# Mutations in a nanobody directed at an Actinospica anti-sigma factor antagonist

The binder covers a surface of the Actinospica anti-sigma factor antagonist where leucine-rich helices meet a loop bearing aspartates, a phenylalanine and a cysteine. All structures and outcomes here are computed rather than measured, each effect coming from a comparison of predicted interfaces.

Target sequence: METFDTPTMARFEQGVRVITHGTRLRLRLRGELDLVTAPGLLDVVAARLEQCRGHAVTELQIDCADLDFCDSSGLATLILARQRADAAGVRLVLSAQPRHLRHLFQLSGLSALFPAEPESEP

Starting nanobody: EVQLVESGGGLVQPGGSLRLSCAASGFPFELFIIAWFRQAPGKEREGVSGIFPVVGTTYYADSVKGRFTISSDNAKNTVYLQMNSLRPEDTAVYYCARVGFGYNRRGFKISIDYWGKGTLVTVSS

Structure prediction before any mutation:
């Protein structure tokens, strides 16, 4: 009996790093961010923000280096994730943005919401 | 079933105003860009205005900036195009469209993945 294959899902890796004025939560996106995978990202974001209540978490960093696909549904999902982080007093940062993701932000008018991180001096 | 239903077209004198509506159903409305396109007789279909309802970001063609205003009512899954200071060259069939854009490993992509049936706007004396 043949069953439906599950679509490729974004994968999440997480860690905690101390930063200047608080603690940074880290998530890593891989694969595709679209209408099918979006609920998973939002669930992970909500769960991490809730688990860190009472801690000095100031930043949620989402590493996008291996994000191979993002469409308009994926952009909306990142906006919703940012709104949830903002409501928790946590700054959402998208790191390691692929060239095509930055281009997508420019064309959609979202660059100000998701700026690239400033480069550090060695 | 995805549906985009336009309304509000009609005959108006130059300098007049009309408001077009696009009622959307069958998809998660806030997660897609909804745009207005128009096609005048003998011309290619061209983009007029668009909105990304989840954030309210708006887009306008240069030819309509300052005269047309796009907005959305997310509770009603509806997009509006307020057209002021209408000119004879605004005469066209106006279409509501769902715009898909994104990227994959091969590059960036913009596509229209659903078109409404259109509503006619005529601007004449």
């Amino acid at each position: 009996m043949e069953t439906f294959d599950t679509p490729t899902m974004a994968r999440f890796e997480q860690g905690v790093r101390v930063i200047t004025h608080g603690t940074r939560l880290r998530l890593r996106l891989r694969g595709e961010l679209d209408l099918v995978t979006a609920p998973g990202l939002l669930d992970v974001v909500a769960a991490r923000l809730e688990q860190c209540r009472g801690h000095a978490v100031t930043e949620l960093q989402i590493d996008c280096a291996d994000l191979d696909f993002c469409d308009s549904s994926g952009l909306a999902t990142l906006i919703l994730a940012r709104q949830r982080a903002d409501a928790a007093g946590v700054r959402l940062v998208l790191s390691a943005q692929p060239r095509h993701l930055r281009h997508l932000f420019q064309l959609s008018g979202l660059s100000a919401l998701f700026p690239a991180e400033p480069e550090s001096e060695p | 079933e995805v549906q985009l239903v336009e309304s509000g077209g009609g005959l108006v004198q130059p300098g007049g105003s009309l408001r077009l509506s696009c009622a959307a159903s069958g998809f998660p409305f806030e997660l897609f860009i909804i745009a207005w396109f128009r096609q005048a007789p003998g011309k290619e279909r061209e983009g007029v205005s668009g909105i990304f309802p989840v954030v309210g970001t708006t887009y306008y063609a240069d030819s309509v900036k300052g005269r047309f205003t796009i907005s959305s009512d997310n509770a009603k899954n509806t997009v509006y195009l307020q057209m002021n200071s209408l000119r004879p060259e605004d005469t066209a069939v106006y279409y509501c469209a769902r715009v898909g854009f994104g990227y994959n490993r091969r590059g960036f992509k913009i596509s229209i993945d659903y078109w409404g049936k259109g509503t006619l706007v005529t601007v004449s004396s």

Numbering is sequential along each chain and follows no antibody scheme. Mutations are always in the binder, and each mutant is built on and compared with the current lead. This is initially the starting nanobody, which has no reliably modelled position on the target.

## 1. N104P

The N104P mutant, altered in CDR3, looks like a worse binder than the current lead in the prediction. Proline restricts the backbone, but neither design is placed reliably enough for contacts to explain the decline.

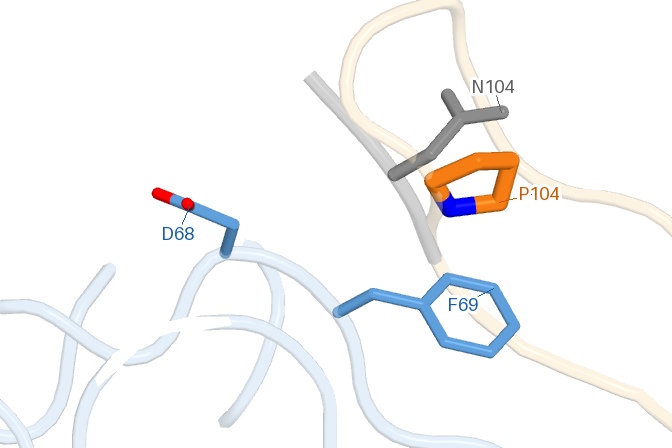
N104P is shown with target Asp68 and Phe69 (old side chain gray, new orange, target residues blue). Each close-up shows one of several predicted models, with close polar atoms joined by dashes; the discussion ignores those that don't recur across predictions.

## 2. F101D+R105L+F108L

For F101D+R105L+F108L, predicted binding deteriorates. CDR3 loses aromatic rings and a positive charge while gaining a carboxylate. The pose remains uncertain, and no single mutation can be blamed.

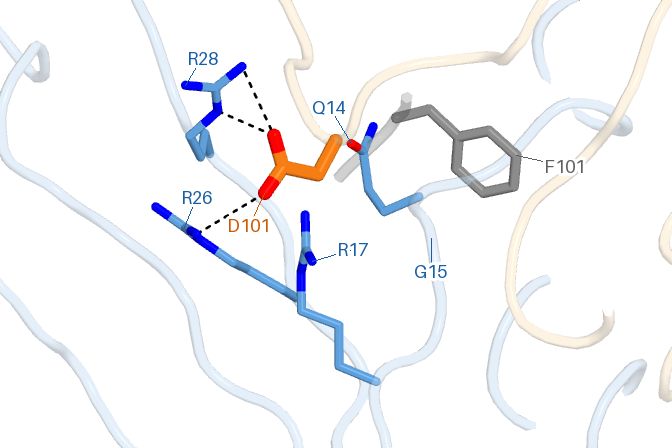
F101D is shown with target Gln14, Arg17, Arg26 and Arg28, with the old binder laid onto the new pose.

## 3. N104L

In the model, N104L appears to compromise binding. Leucine replaces a polar CDR3 amide with a hydrocarbon of similar size, but without a dependable pose the cause is unclear.

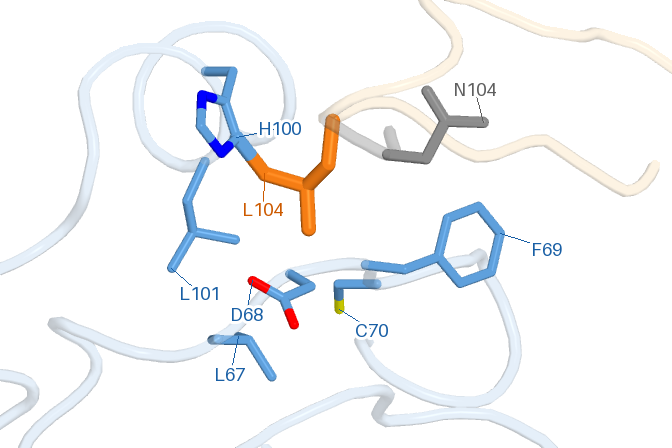
N104L is shown with target Asp68, Phe69 and His100.

## 4. G100Q

Introducing G100Q leaves predicted affinity about the same. The mutant has a defined pose, in which its CDR3 glutamine hydrogen-bonds to target Ser73. This brings no clear advantage, and the starting design remains the current lead.

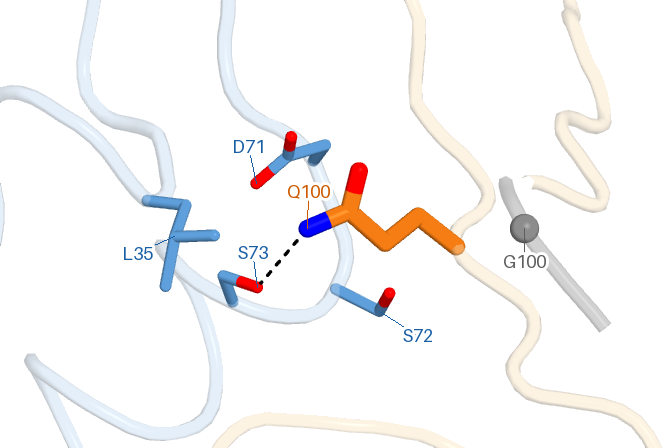
G100Q is shown with target Asp71, Ser72 and Ser73.

## 5. L31M

The L31M mutant is predicted to be a far better binder and becomes the current lead. In a now well-defined complex, Met31 of CDR1 rests against target Ala76, and its backbone hydrogen-bonds to target Ser73. That bond needs no particular side chain, so flexible, unbranched methionine may simply fit this helix better than leucine.

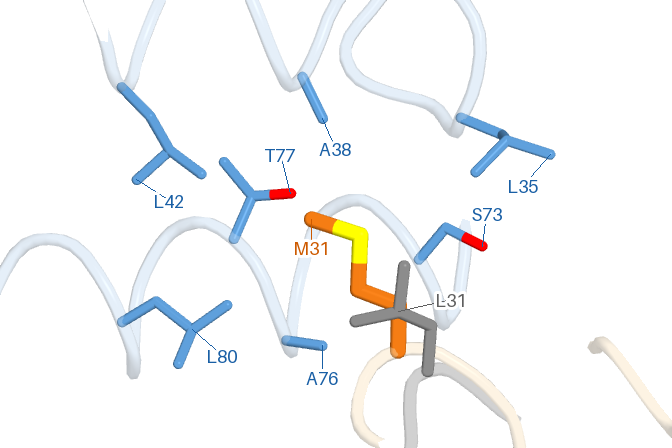
L31M is shown with target Leu35, Ser73, Ala76 and Leu80.

## 6. F32M+F52H+Y59M

For F32M+F52H+Y59M, modelled binding deteriorates sharply. In the current lead, Phe32 of CDR1 contacts target Leu35. In CDR2, Phe52 lies against target Ser72 and Ala76, while Tyr59 grazes target Leu107 and Ser108. The mutant cannot be placed reliably, suggesting that at least one of these rings helps seat the binder.

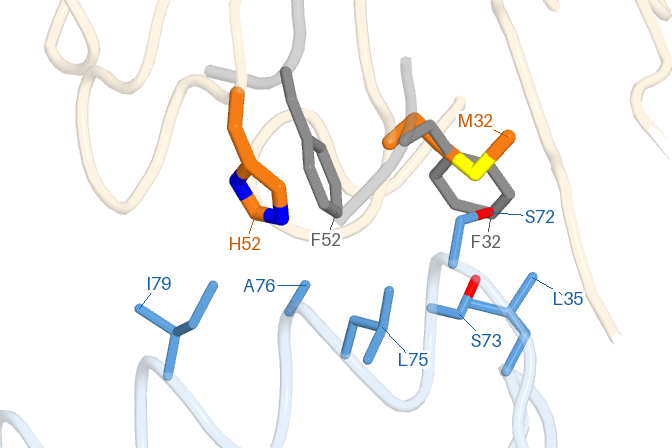
F52H and F32M are shown with target Leu35, Ser72 and Ala76.

## 7. G100W

As computed, G100W appears to compromise binding. Binder Gly100 only brushes target Ser72, whereas tryptophan contacts and hydrogen-bonds to target Asp71. Binder Tyr59 also gains a hydrogen bond to the target Ser108 backbone. However, binder Phe52, Arg105 and Phe108 lose their packing against target Ser72, Phe69 and His103, respectively, so accommodating the indole may cost more than it returns.

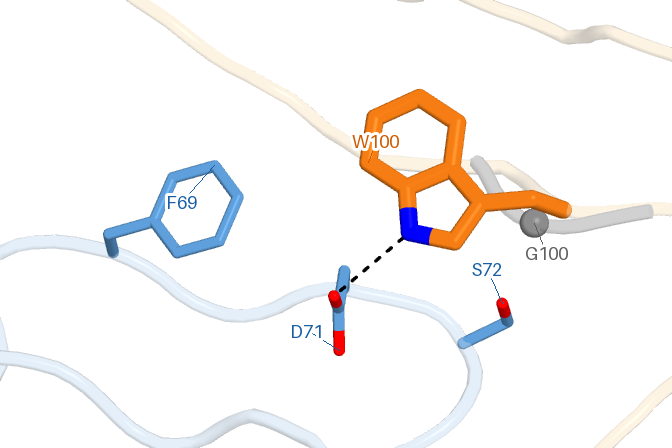
G100W is shown with target Phe69, Asp71 and Ser72.

## 8. G100W+Y103H

Introducing G100W+Y103H raises predicted affinity, and both mutations are carried forward. Binder Trp100 hydrogen-bonds to target Asp71 and lies against both it and Phe69. Like the tyrosine it replaces, binder His103 pairs its backbone with that of target Cys70, contacts target His100, His103 and Leu104, and hydrogen-bonds to target His103. Elsewhere, binder Phe52 trades target Ser72 for Leu110, and binder Tyr59 bonds to the target Ser108 backbone.

Since G100W alone fares worse, histidine makes the difference in this background. Its smaller ring may give CDR3 room to accommodate the tryptophan.

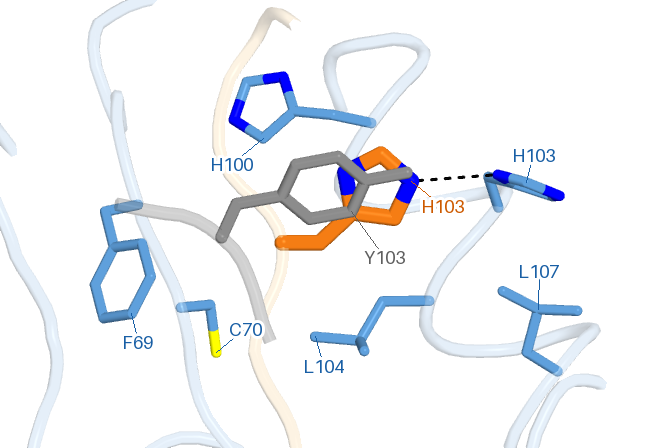
Y103H is shown with target Cys70, His100, His103 and Leu104.

## 9. T57S+F101L+G102I

The T57S+F101L+G102I mutant is modelled as a far worse binder than the current lead. In CDR3, Leu101 keeps the backbone hydrogen bonds to target Ser72 but loses phenylalanine's packing against target Ser72, Leu75, Leu104 and Ser108. Binder Ser57 and Ile102 make firmer contact with target Leu110 and Phe69, respectively, yet binder His103 and Arg105 lose hydrogen bonds to the target backbone at Cys70 and Ala65. Bulk in place of glycine may displace the loop, although no mutation is isolated.

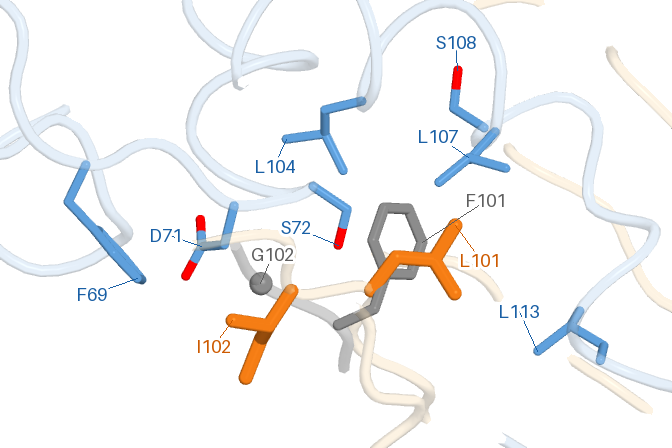
F101L and G102I are shown with target Phe69, Ser72 and Leu104, with the old binder laid onto the new pose.

## 10. N104S

For N104S, binding is expected to persist essentially unchanged, and the current lead stands. Binder Asn104 rests on target Phe69, while the shorter serine only skims target Asp68, Phe69 and His100. The asparagine's contact therefore seems to contribute little.

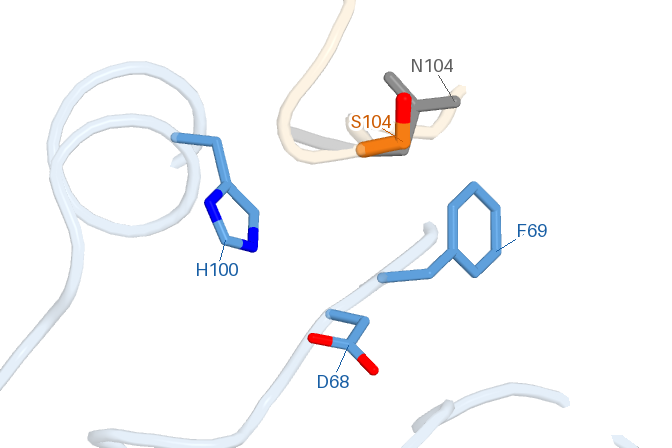
N104S is shown with target Asp68, Phe69 and His100.

## 11. E30D+F52P

In the prediction, E30D+F52P appears to weaken binding. Either acid at CDR1 position 30 only grazes target Ala76 and Leu80. Binder Phe52 covers target Leu75, Ala76 and Leu110, whereas proline makes no lasting contact. Binder Val54 also leaves target Ala76, and binder Tyr59 loses its hydrogen bond. Disruption of CDR2 is the likelier cause, though the mutations are not separated.

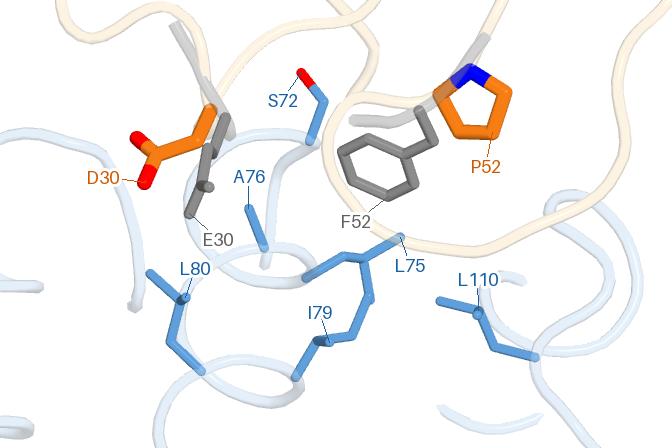
F52P and E30D are shown with target Leu75, Ala76, Leu80 and Leu110.

## 12. T57R+F101M+I112V

Introducing T57R+F101M+I112V raises computed affinity, and this mutant becomes the current lead. Arg57 of CDR2 leans on target Leu110, which the shorter threonine scarcely reaches. Binder Met101 preserves the backbone bonds to target Ser72 and the packing against target Ser72, Leu104 and Ser108, giving up Leu75. CDR3 position 112 makes no persistent contact before or after.

Binder Phe52 regains target Ser72, and the backbone bond from binder Met31 to target Ser73 reappears. The gain may reflect better overall seating and cannot be assigned to one mutation.

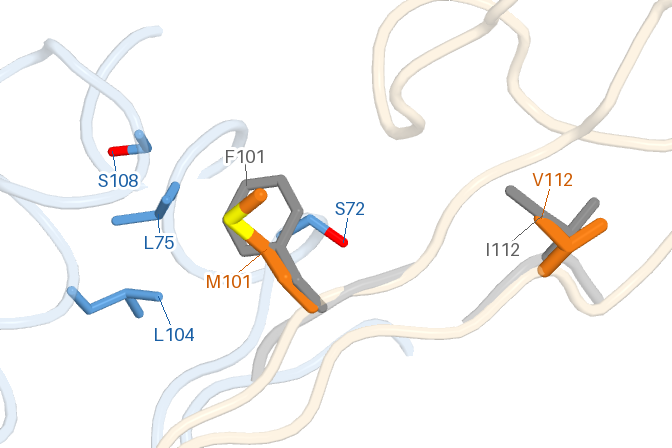
F101M and I112V are shown with target Ser72, Leu75, Leu104 and Ser108.

## 13. F52S+F108D

For F52S+F108D, predicted binding deteriorates severely. In the current lead, binder Phe52 covers target Ser72, Leu75, Ala76 and Leu110, and Phe108 of CDR3 meets target Leu104 and Leu107. The mutant has no dependable pose, plausibly because a small hydroxyl and a carboxylate are poor partners for these largely nonpolar patches.

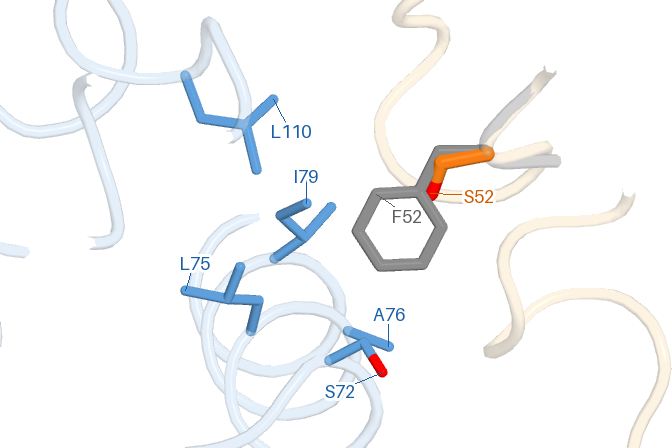
F52S is shown with target Leu75, Ala76 and Leu110, with the mutant laid onto the earlier design's pose.

## 14. H103Y

As modelled, the reversion H103Y appears to compromise binding. Tyrosine keeps the backbone pairing with target Cys70, adds contacts including target Asp68 and Phe69, and hydrogen-bonds to the target Leu67 backbone instead of target His103. Meanwhile, binder Met31 loses its bond to target Ser73, and binder Phe52 and Arg57 lose packing against target Ser72 and Leu110, respectively. The larger ring may gain local contacts at the expense of CDR1 and CDR2.

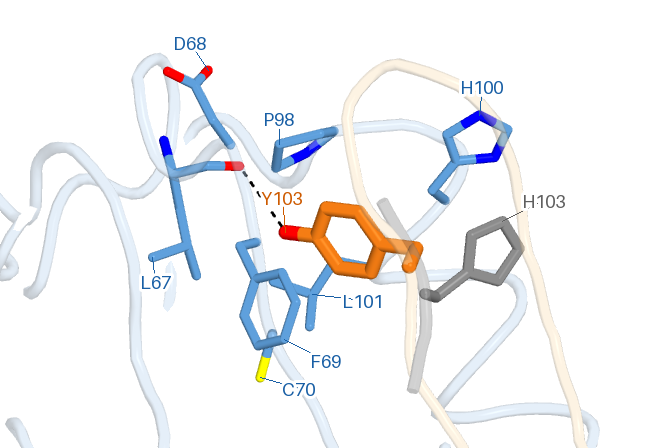
H103Y is shown with target Leu67, Asp68, Phe69 and Cys70.

## 15. K109M

Introducing K109M keeps predicted affinity about level, and the mutation is not retained. Lys109 of CDR3 has no stable target contact, while methionine reaches target Phe69. Binder Arg57 loses target Leu110, which may offset the gain.

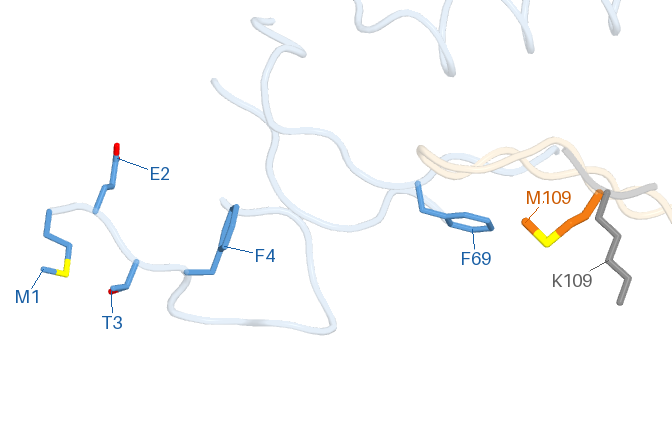
K109M is shown with target Met1, Phe4 and Phe69.

## 16. R57T+W100K+M101Y

The R57T+W100K+M101Y mutant is predicted to be a far worse binder than the current lead. Binder Lys100 merely brushes target Ser72, forfeiting tryptophan's contacts with target Phe69 and Asp71 and forming no salt bridge in return. Binder Thr57 and Phe52 both lack the earlier contact with target Leu110. Binder Tyr101 lies against target Ser72, Leu75 and Leu104 and hydrogen-bonds to target Ser108, but keeps only part of the backbone bonding to Ser72. Any of these losses could contribute.

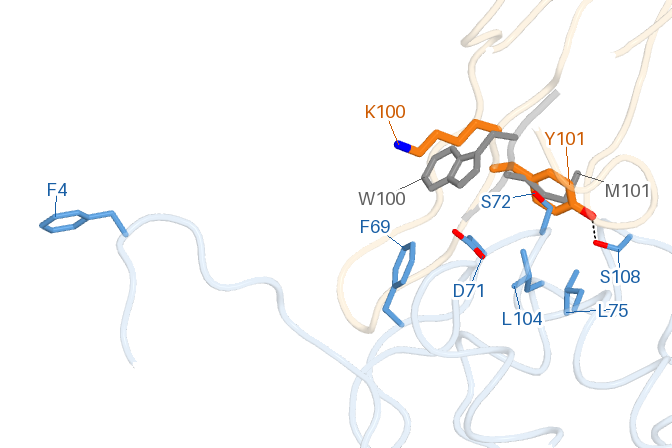
M101Y and W100K are shown with target Phe69, Asp71, Ser72 and Ser108.

## The resulting design and the target's preferences

The best design is mutant 12, which carries L31M+T57R+G100W+F101M+Y103H+I112V and is predicted to bind far better than the start.

Final sequence: EVQLVESGGGLVQPGGSLRLSCAASGFPFEMFIIAWFRQAPGKEREGVSGIFPVVGRTYYADSVKGRFTISSDNAKNTVYLQMNSLRPEDTAVYYCARVWMGHNRRGFKISVDYWGKGTLVTVSS

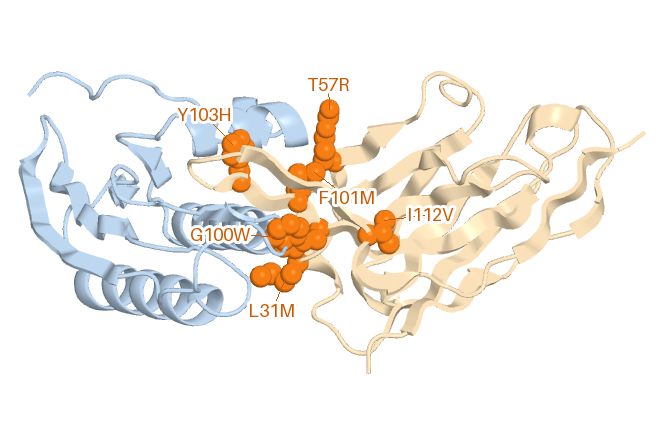
The final complex is shown with the target pale blue, the binder pale orange and side chains that differ from the start as orange spheres.

The predictions favor a CDR3 whose backbone at positions 101, 103 and 105 pairs with target Ser72, Cys70 and Asp68, with binder Arg105 adding a salt bridge to that aspartate. In this loop they favor tryptophan at 100 when accompanied by histidine at 103, and methionine or phenylalanine at 101 to reach target Leu104 and Ser108.

Around CDR3's anchor, the favored contacts are mostly nonpolar. Binder Met31, Phe52, Val54 and Val55 cover the target helix around Ala76 and Ile79, binder Phe32 meets target Leu35, and binder Phe108 covers target Leu104 and Leu107. The long binder Arg57 reaches target Leu110, while binder Tyr59 bonds to the target Ser108 backbone.

On the evidence of combined mutations, the predictions disfavor small or polar residues at binder position 52, lysine at 100, bulk at 102 and an acid at 108. They also argue against adding local contacts at the cost of those made elsewhere in the interface.